Mutating a nanobody against a YgjP-like metallopeptidase domain

The starting design was a 118-residue nanobody, modelled against a mostly helical face of a YgjP-like metallopeptidase domain-containing protein from the Parcubacteria group. All structures and binding effects here were computed, not measured.

Target: MNMKRRKRFCNSYKELAINFADNRIKYFNSFYNFKINRIAIKNTSTRWGSCSSKKNLNFNYKIIFLKPKLADYLIVHELCHLGELNHSKRFWALVKQTIPDYGIINKELRRIPVKNV

Starting design: EVQLVESGGGLVQPGGSLTLSCAASGFTVSDAIEAWYRQAPGKKRELVAGITPAGTTFYMDSVKGRFTISRDNAKNSVYLQMNSLRAEDTAVYYCAALRLGPKLRMYWGQGTLVTVSS

Predicted complex (target, then binder):
Amino acid sequence: MNMKRRKRFCNSYKELAINFADNRIKYFNSFYNFKINRIAIKNTSTRWGSCSSKKNLNFNYKIIFLKPKLADYLIVHELCHLGELNHSKRFWALVKQTIPDYGIINKELRRIPVKNV
Amino acid sequence: EVQLVESGGGLVQPGGSLTLSCAASGFTVSDAIEAWYRQAPGKKRELVAGITPAGTTFYMDSVKGRFTISRDNAKNSVYLQMNSLRAEDTAVYYCAALRLGPKLRMYWGQGTLVTVSS
């Protein structure tokens, strides 16, 4: 049995999720023009996404199952961390540029834990 | 049980068009991610296009503007409209579905051959 081939087959969902995320990031980043080092797909039970100080964006593969407004908000949220790492007033001003109703969307997301999707 | 059955492959000249169909059974297509993959001789299987439960579509760069994925919920089917076909599009095309569940699983059809040749 080929362990490398089996792993690649089992991880095909990452290809689906990365292509979805890349499409949405390209769209939204046309408004922000942030530099992105790497985009990666994760399969965790607790987090929708993250952004590192090295400009690495991470997204849970389950974003592809969310309603478009929720998925787009998650994309924009992590993208805006490239401009502001903290959830400061400046961070939310960045988010508001493309997601003006982020407060309502954030509320809805809090009722949808990753493990429940 | 889950089944995906492709049809519509064949021989077509460069610049031509083809529509691939994928009939799904054992699950509702609007509850899953559906995708078309392709595998050319001697190459790895690669994602061509995908569609989310919400209907959001995404494509590999080389097919953008030429291929269109769509879904018909009433027929529980997924389609790939392929226009402006090129020799490099020659491959076996596979319908695939990703369903949420306790185990993350991709389901695959049997494949349909598309040959683009003069």

Numbering is sequential along each chain rather than by an antibody scheme. In the binder's CDR2, F58 lay against target L16, N19 and F20, T52 and T56 against target F20, P53 against target F65, and A54 against target P68. I33 of CDR1 and L98, L100, L104 and M106 of CDR3 covered a largely hydrophobic patch including target Y13, L16, Y61, I64 and F65. The binder's framework added contacts through Y37, L47 and W108.

1. The sequence containing I33F+L100M was predicted to bind more loosely than the starting design. Binder F33 kept target L16 and I64 but lost F65, while binder M100 kept target F65 and V117 but lost Y61 and K62. Those losses probably outweighed a new contact between binder M60 and target N19, although neither mutation could be blamed individually.

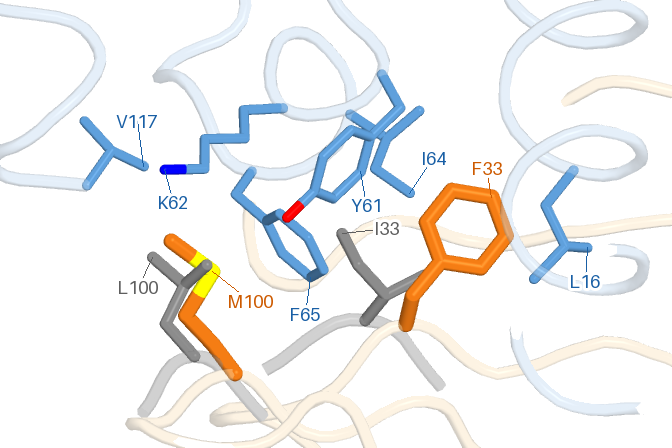
I33F+L100M, with old side chains in gray, new ones in orange, and target residues including L16, Y61, I64 and F65 in blue. These views use one predicted model apiece and draw its polar contacts as dashes; the text follows the consensus of the predictions, so the two can differ.

2. Bottom line on F58R: far poorer predicted binding. The CDR2 phenylalanine had spanned target L16, N19 and F20, and with arginine the binder could not be placed reliably. A flexible, charged side chain was presumably a poor substitute for a flat ring on this mostly nonpolar surface.

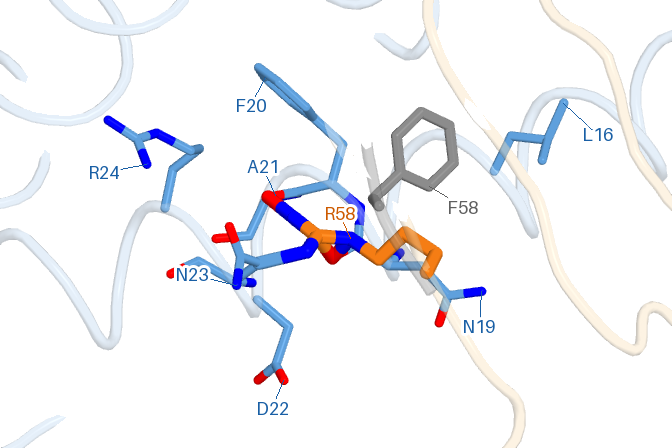
F58R with target residues including L16, N19, F20 and N23.

3. Variant T57P was predicted to be affinity-enhancing and became the running best. Neither residue at this CDR2 position held a lasting contact with the target, but binder M60 now met target N19, and binder D61 formed a salt bridge with target K26. Proline restricts the backbone, so it may have helped indirectly by positioning the residues that follow it.

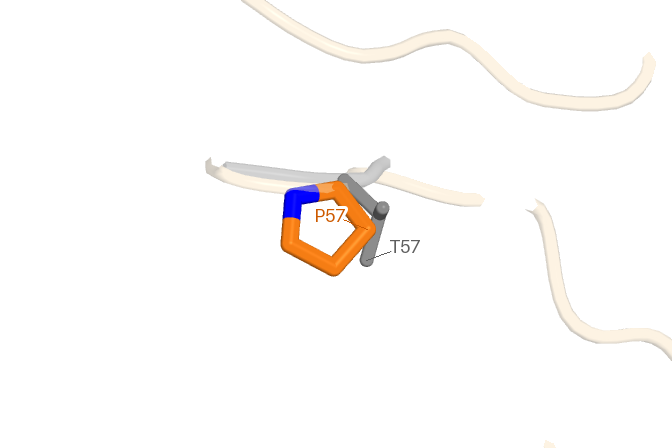
T57P, with no target residue near enough to be drawn.

4. With Y59L made, recognition of the target was expected to continue about unaltered, and the mutation was not kept. The backbone hydrogen bond from binder Y59 to target N23 gave way to a glancing contact, and binder F58 lost target L16. Neither interaction appeared essential in this setting.

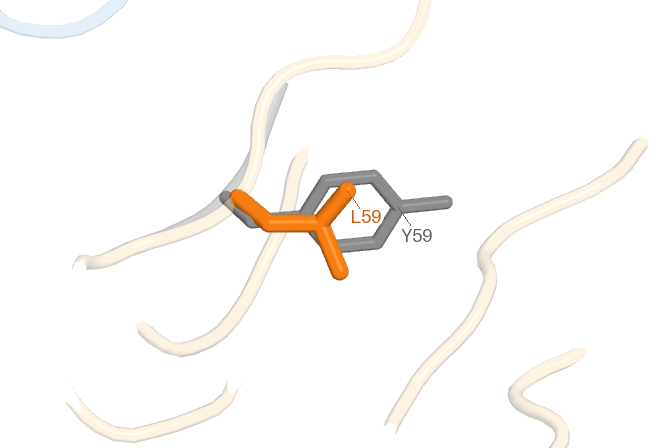
Y59L, with no target residue within drawing range.

5. Re: P53V on this binder, modelled binding was much looser. The CDR2 proline had rested on target F65, whereas valine found no stable partner, and binder Y37 lost a hydrogen bond to target E15. Both side chains are small and nonpolar, so a change in loop shape seemed the likelier cause.

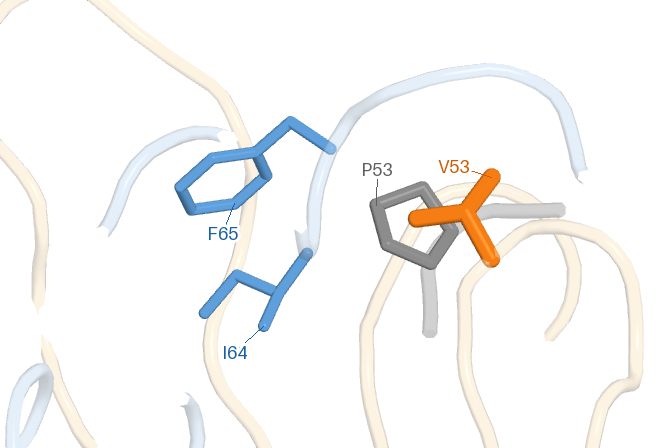
P53V with target I64 and F65.

6. Following P53V+L100E, the binder was predicted to bind far more weakly. This time binder V53 kept the contact with target F65. In CDR3, L100 had touched target F65 and V117, but glutamate reached only F65. A charge beside nonpolar residues was plausibly costly, though P53V alone had already produced a large drop.

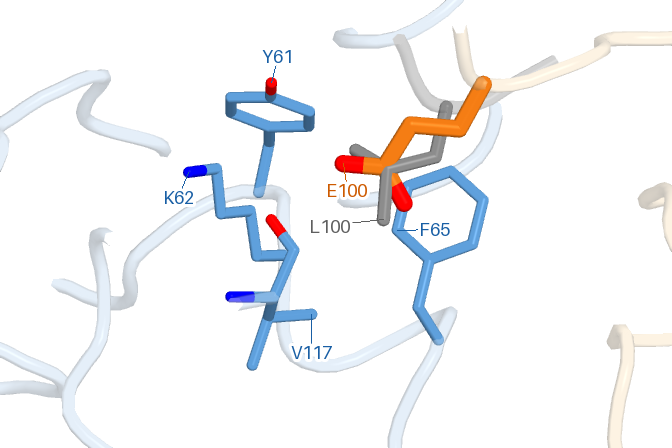
L100E with target Y61, K62, F65 and V117.

7. The sequence containing L100I+L104W was computed to bind much more loosely. Binder L100 had covered target F65 and V117, and binder L104 target Y13 and Y61, but neither replacement stayed in contact. The binder shifted, separating its M60 from target N19 and its M106 from target L16. Isoleucine's branching, tryptophan's bulk or both may have spoiled the fit of CDR3.

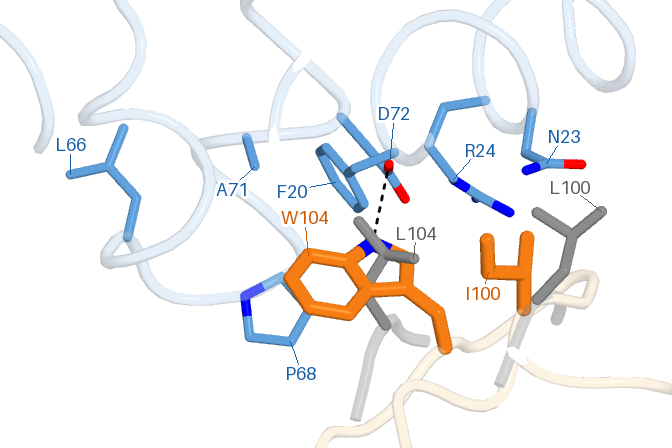
L100I+L104W, with the old binder laid onto the new pose and target residues including F20, R24, L66 and P68.

8. Bottom line on F58M: much poorer binding in the prediction. In the running best, the ring contacted target L16, N19, F20 and N23, whereas methionine left the binder without a dependable placement. Since methionine is also nonpolar, the site appeared to need the ring's shape as well as its hydrophobicity.

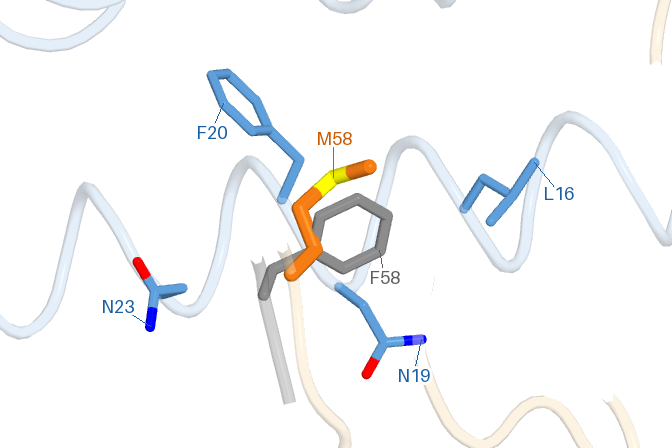
F58M with target L16, N19, F20 and N23.

9. Variant A54G was computed to be affinity-enhancing and joined T57P in the running best. The CDR2 alanine had leaned on target P68, which glycine only grazed, so the contacts did not explain the gain. Glycine may have eased a tight approach or allowed a more favorable turn.

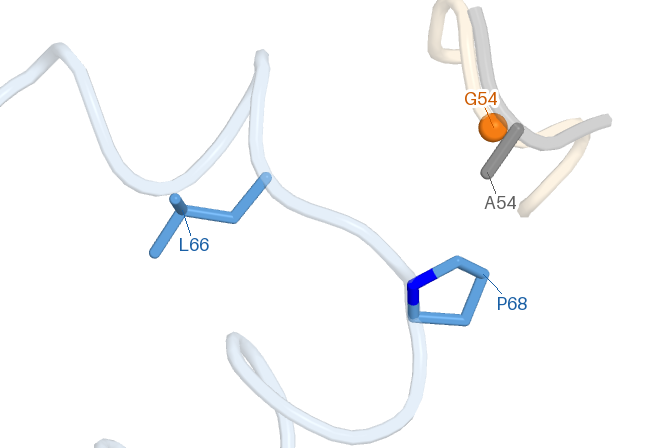
A54G with target L66 and P68.

10. With P53R+T56D made, recognition was predicted to deteriorate sharply. Binder P53 and T56 had sat against target F65 and F20 respectively, and no convincing arrangement of the complex emerged once they were replaced. Charged groups probably suited these hydrophobic contacts badly, but the two effects were not separated.

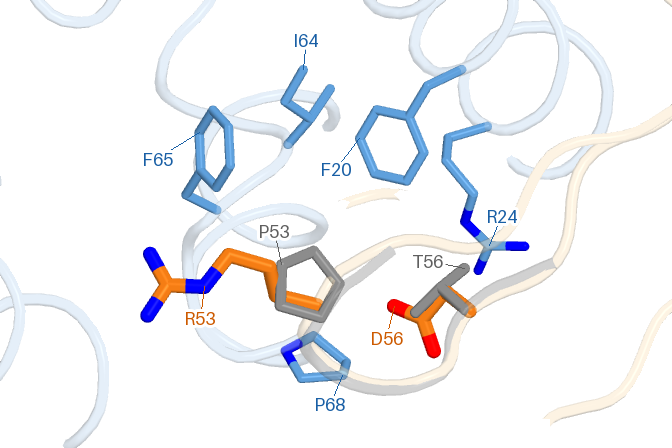
P53R+T56D laid onto the earlier design's pose, with target residues including F20, R24 and F65.

11. Re: P53V, now on the binder carrying G54, predicted binding was looser than for the running best. Valine retained the contact with target F65 and added a hydrogen bond between its backbone and that of target I64. The penalty was smaller than in round 5, perhaps because the neighboring glycine let the loop adapt, but the new bond brought no net gain.

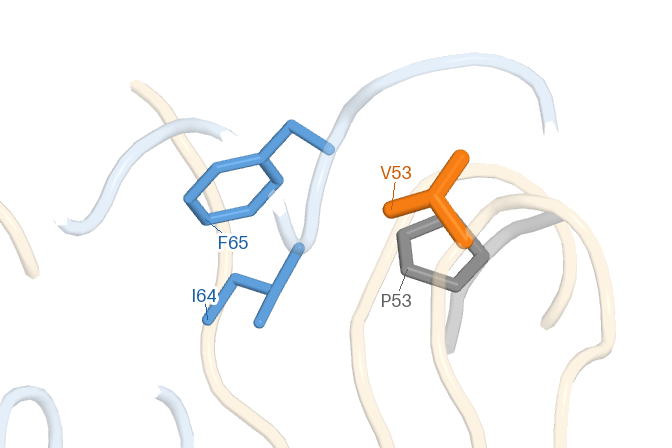
P53V beside target I64 and F65.

12. Following I33V+P53V, the binder was predicted to bind more strongly, and both mutations entered the running best. Binder I33 had touched target L16 and I64, whereas V33 touched target I64 and F65. Binder V53 again met target F65 and bonded to the backbone of target I64. Only I33V distinguished this variant from round 11, suggesting that the shorter CDR1 side chain let both valines settle around target F65. I33V was not tested with proline at binder position 53.

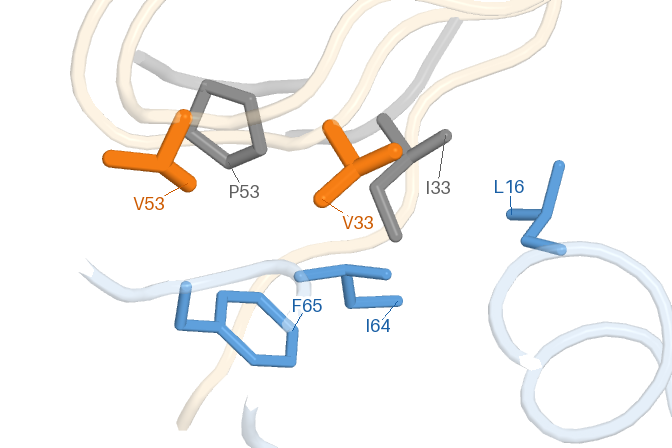
I33V+P53V with target L16, I64 and F65.

13. The sequence containing G54Q was modelled as binding far more loosely. Glycine had merely brushed target L66 and P68, while glutamine pressed against target K67 and P68. However, the backbone hydrogen bonds from binder V53 to target I64 and from binder Y59 to target N23 disappeared. The larger residue seemed to win its own contacts by unseating the rest of CDR2.

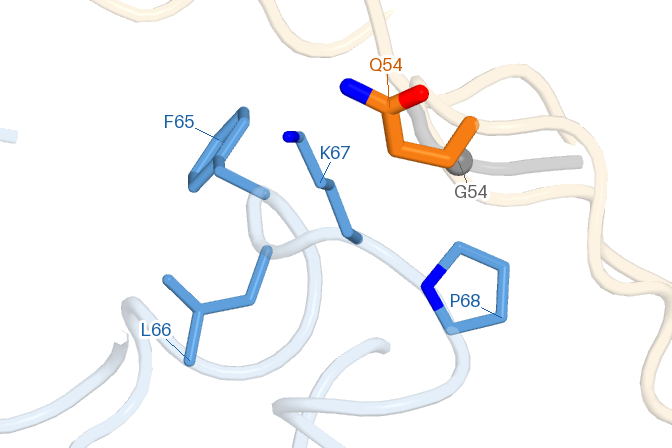
G54Q with target F65, L66, K67 and P68.

14. Bottom line on V33E+L100I: far poorer computed binding. Binder V33 had contacted target I64 and F65, and binder L100 target F65 and V117, but the variant's position on the target was uncertain. Burying glutamate in a hydrophobic patch was a likely cost. L100I had also featured in the large loss of round 7 and may have contributed.

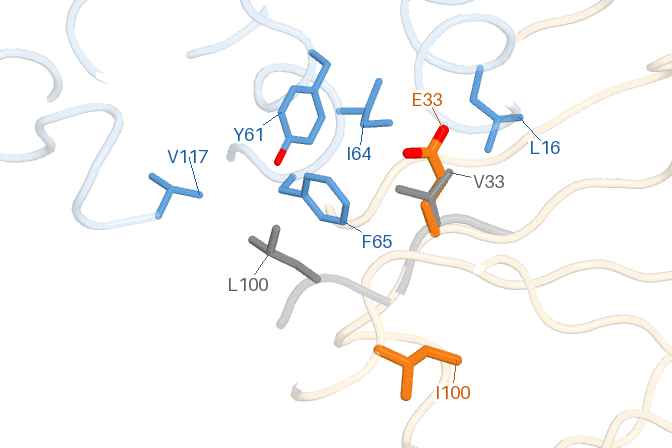
V33E+L100I laid onto the earlier design's pose, with target residues including I64, F65 and V117.

15. Variant F58D was predicted to be strongly affinity-lowering. Aspartate kept target N19 and hydrogen-bonded to target N23, but gave up target L16 and F20. Binder L47 and M60 also lost target N19, and binder Y59 lost its bond to target N23. A new polar interaction apparently could not replace the ring's broad coverage of the helix.

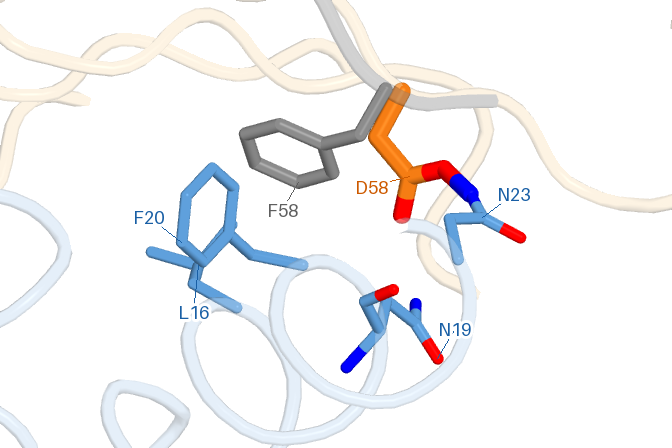
F58D with target L16, N19, F20 and N23.

16. With T52F+L104M made, recognition was expected to deteriorate greatly. Binder F52 touched target F20 and I64, as threonine had. Binder M104 kept target Y13 and Y61, adding target F65 and a backbone hydrogen bond to target Y13. Elsewhere, binder Y37 and V53 lost their hydrogen bonds, and binder T56 left target F20. Crowding of CDR2 by the new ring was one possible cause, but neither mutation was tried alone.

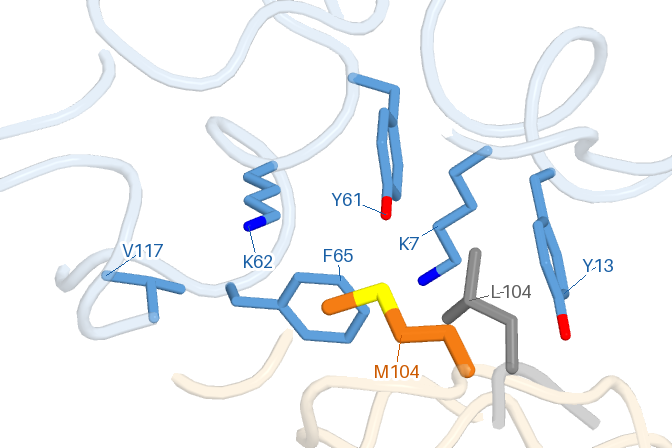
L104M with target residues including Y13, Y61 and F65.

17. Re: L98Y on this binder, predicted binding was much looser. The CDR3 leucine had nestled among target Y13, L16 and F65. Tyrosine kept the first two and hydrogen-bonded to the backbone of target S12, but lost target F65, while binder M106 lost target L16. The longer, flat side chain probably fitted this space poorly.

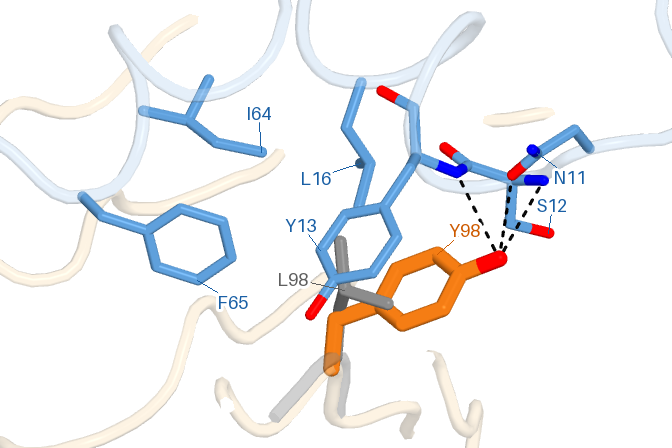
L98Y with target residues including S12, Y13, L16 and F65.

18. Following F58M+L100M, the binder was computed to bind far more weakly. Binder M58 kept target L16, N19 and F20 but lost N23. Binder M100 exchanged target V117 for target Y61 and K62, and binder L104 gained target F65. The hydrogen bonds of binder Y37 and Y59 and the salt bridge of binder D61 all vanished. Given round 8, F58M could have accounted for the drop by itself.

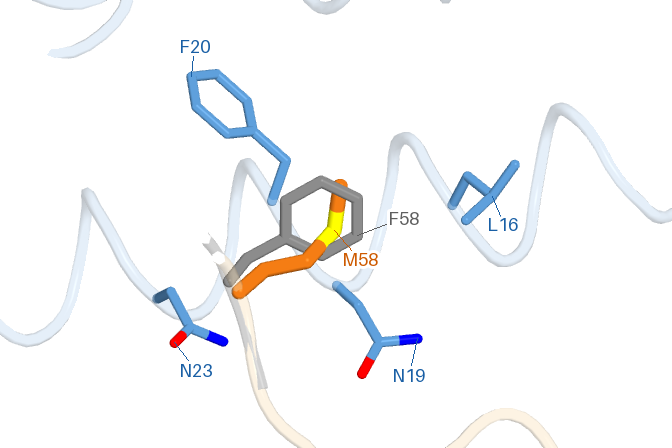
F58M beside target L16, N19, F20 and N23.

19. The sequence containing L98N was predicted to bind much more loosely. Of leucine's partners, target Y13, L16 and F65, asparagine retained only Y13, and binder M106 again lost target L16. Together with round 17, this suggested that the site needed both the size and the nonpolar character of leucine.

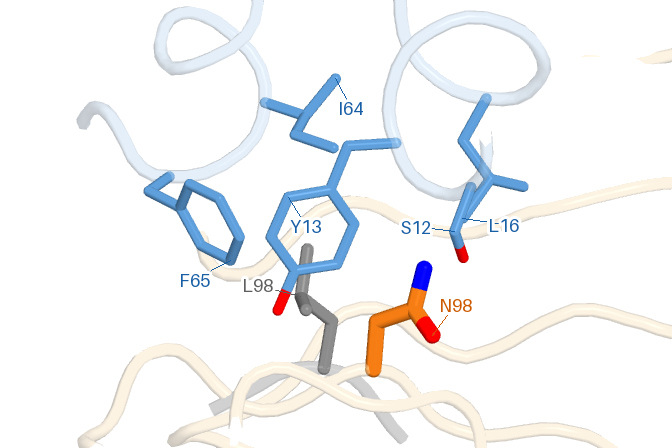
L98N with target residues including Y13, L16 and F65.

The best design overall came from round 12 and carried I33V+P53V+A54G+T57P. It was predicted to bind far better than the starting design, and its interface was modelled with confidence.

Final design: EVQLVESGGGLVQPGGSLTLSCAASGFTVSDAVEAWYRQAPGKKRELVAGITVGGTPFYMDSVKGRFTISRDNAKNSVYLQMNSLRAEDTAVYYCAALRLGPKLRMYWGQGTLVTVSS

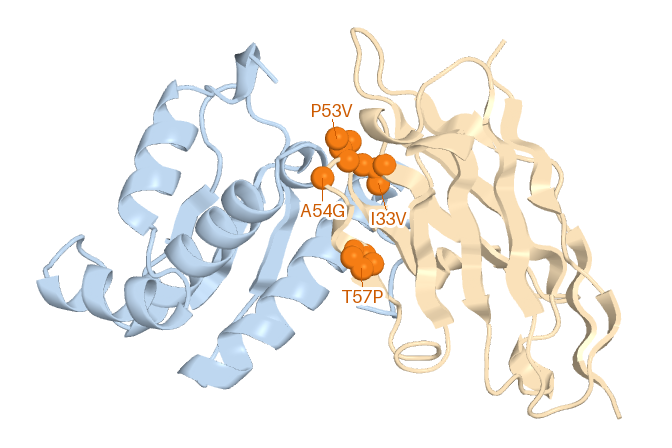
The whole final complex, with the target in pale blue, the binder in pale orange and the side chains that differ from the start as orange spheres.

The predictions favored a binder that covered target Y13, L16, F20, I64 and F65 with closely fitting nonpolar side chains. The clearest preferences were for phenylalanine at binder position 58 and leucine at 98, where every replacement tried was far worse. Leucines at binder positions 100 and 104 also looked worth keeping, although they were only changed alongside other mutations.

Around that core, the predictions favored valines together at binder positions 33 and 53, glycine at 54 and proline at 57, with the threonines at 52 and 56 left in place. Polar support came from binder Y37 to target E15, binder D61 to target K26, and the backbones of binder V53 and Y59 to target I64 and N23 respectively. The predictions disfavored variants that put charge on the hydrophobic face or added bulk at binder positions 33, 52, 54, 98 or 104. A new hydrogen bond was no reason to give up existing hydrophobic packing.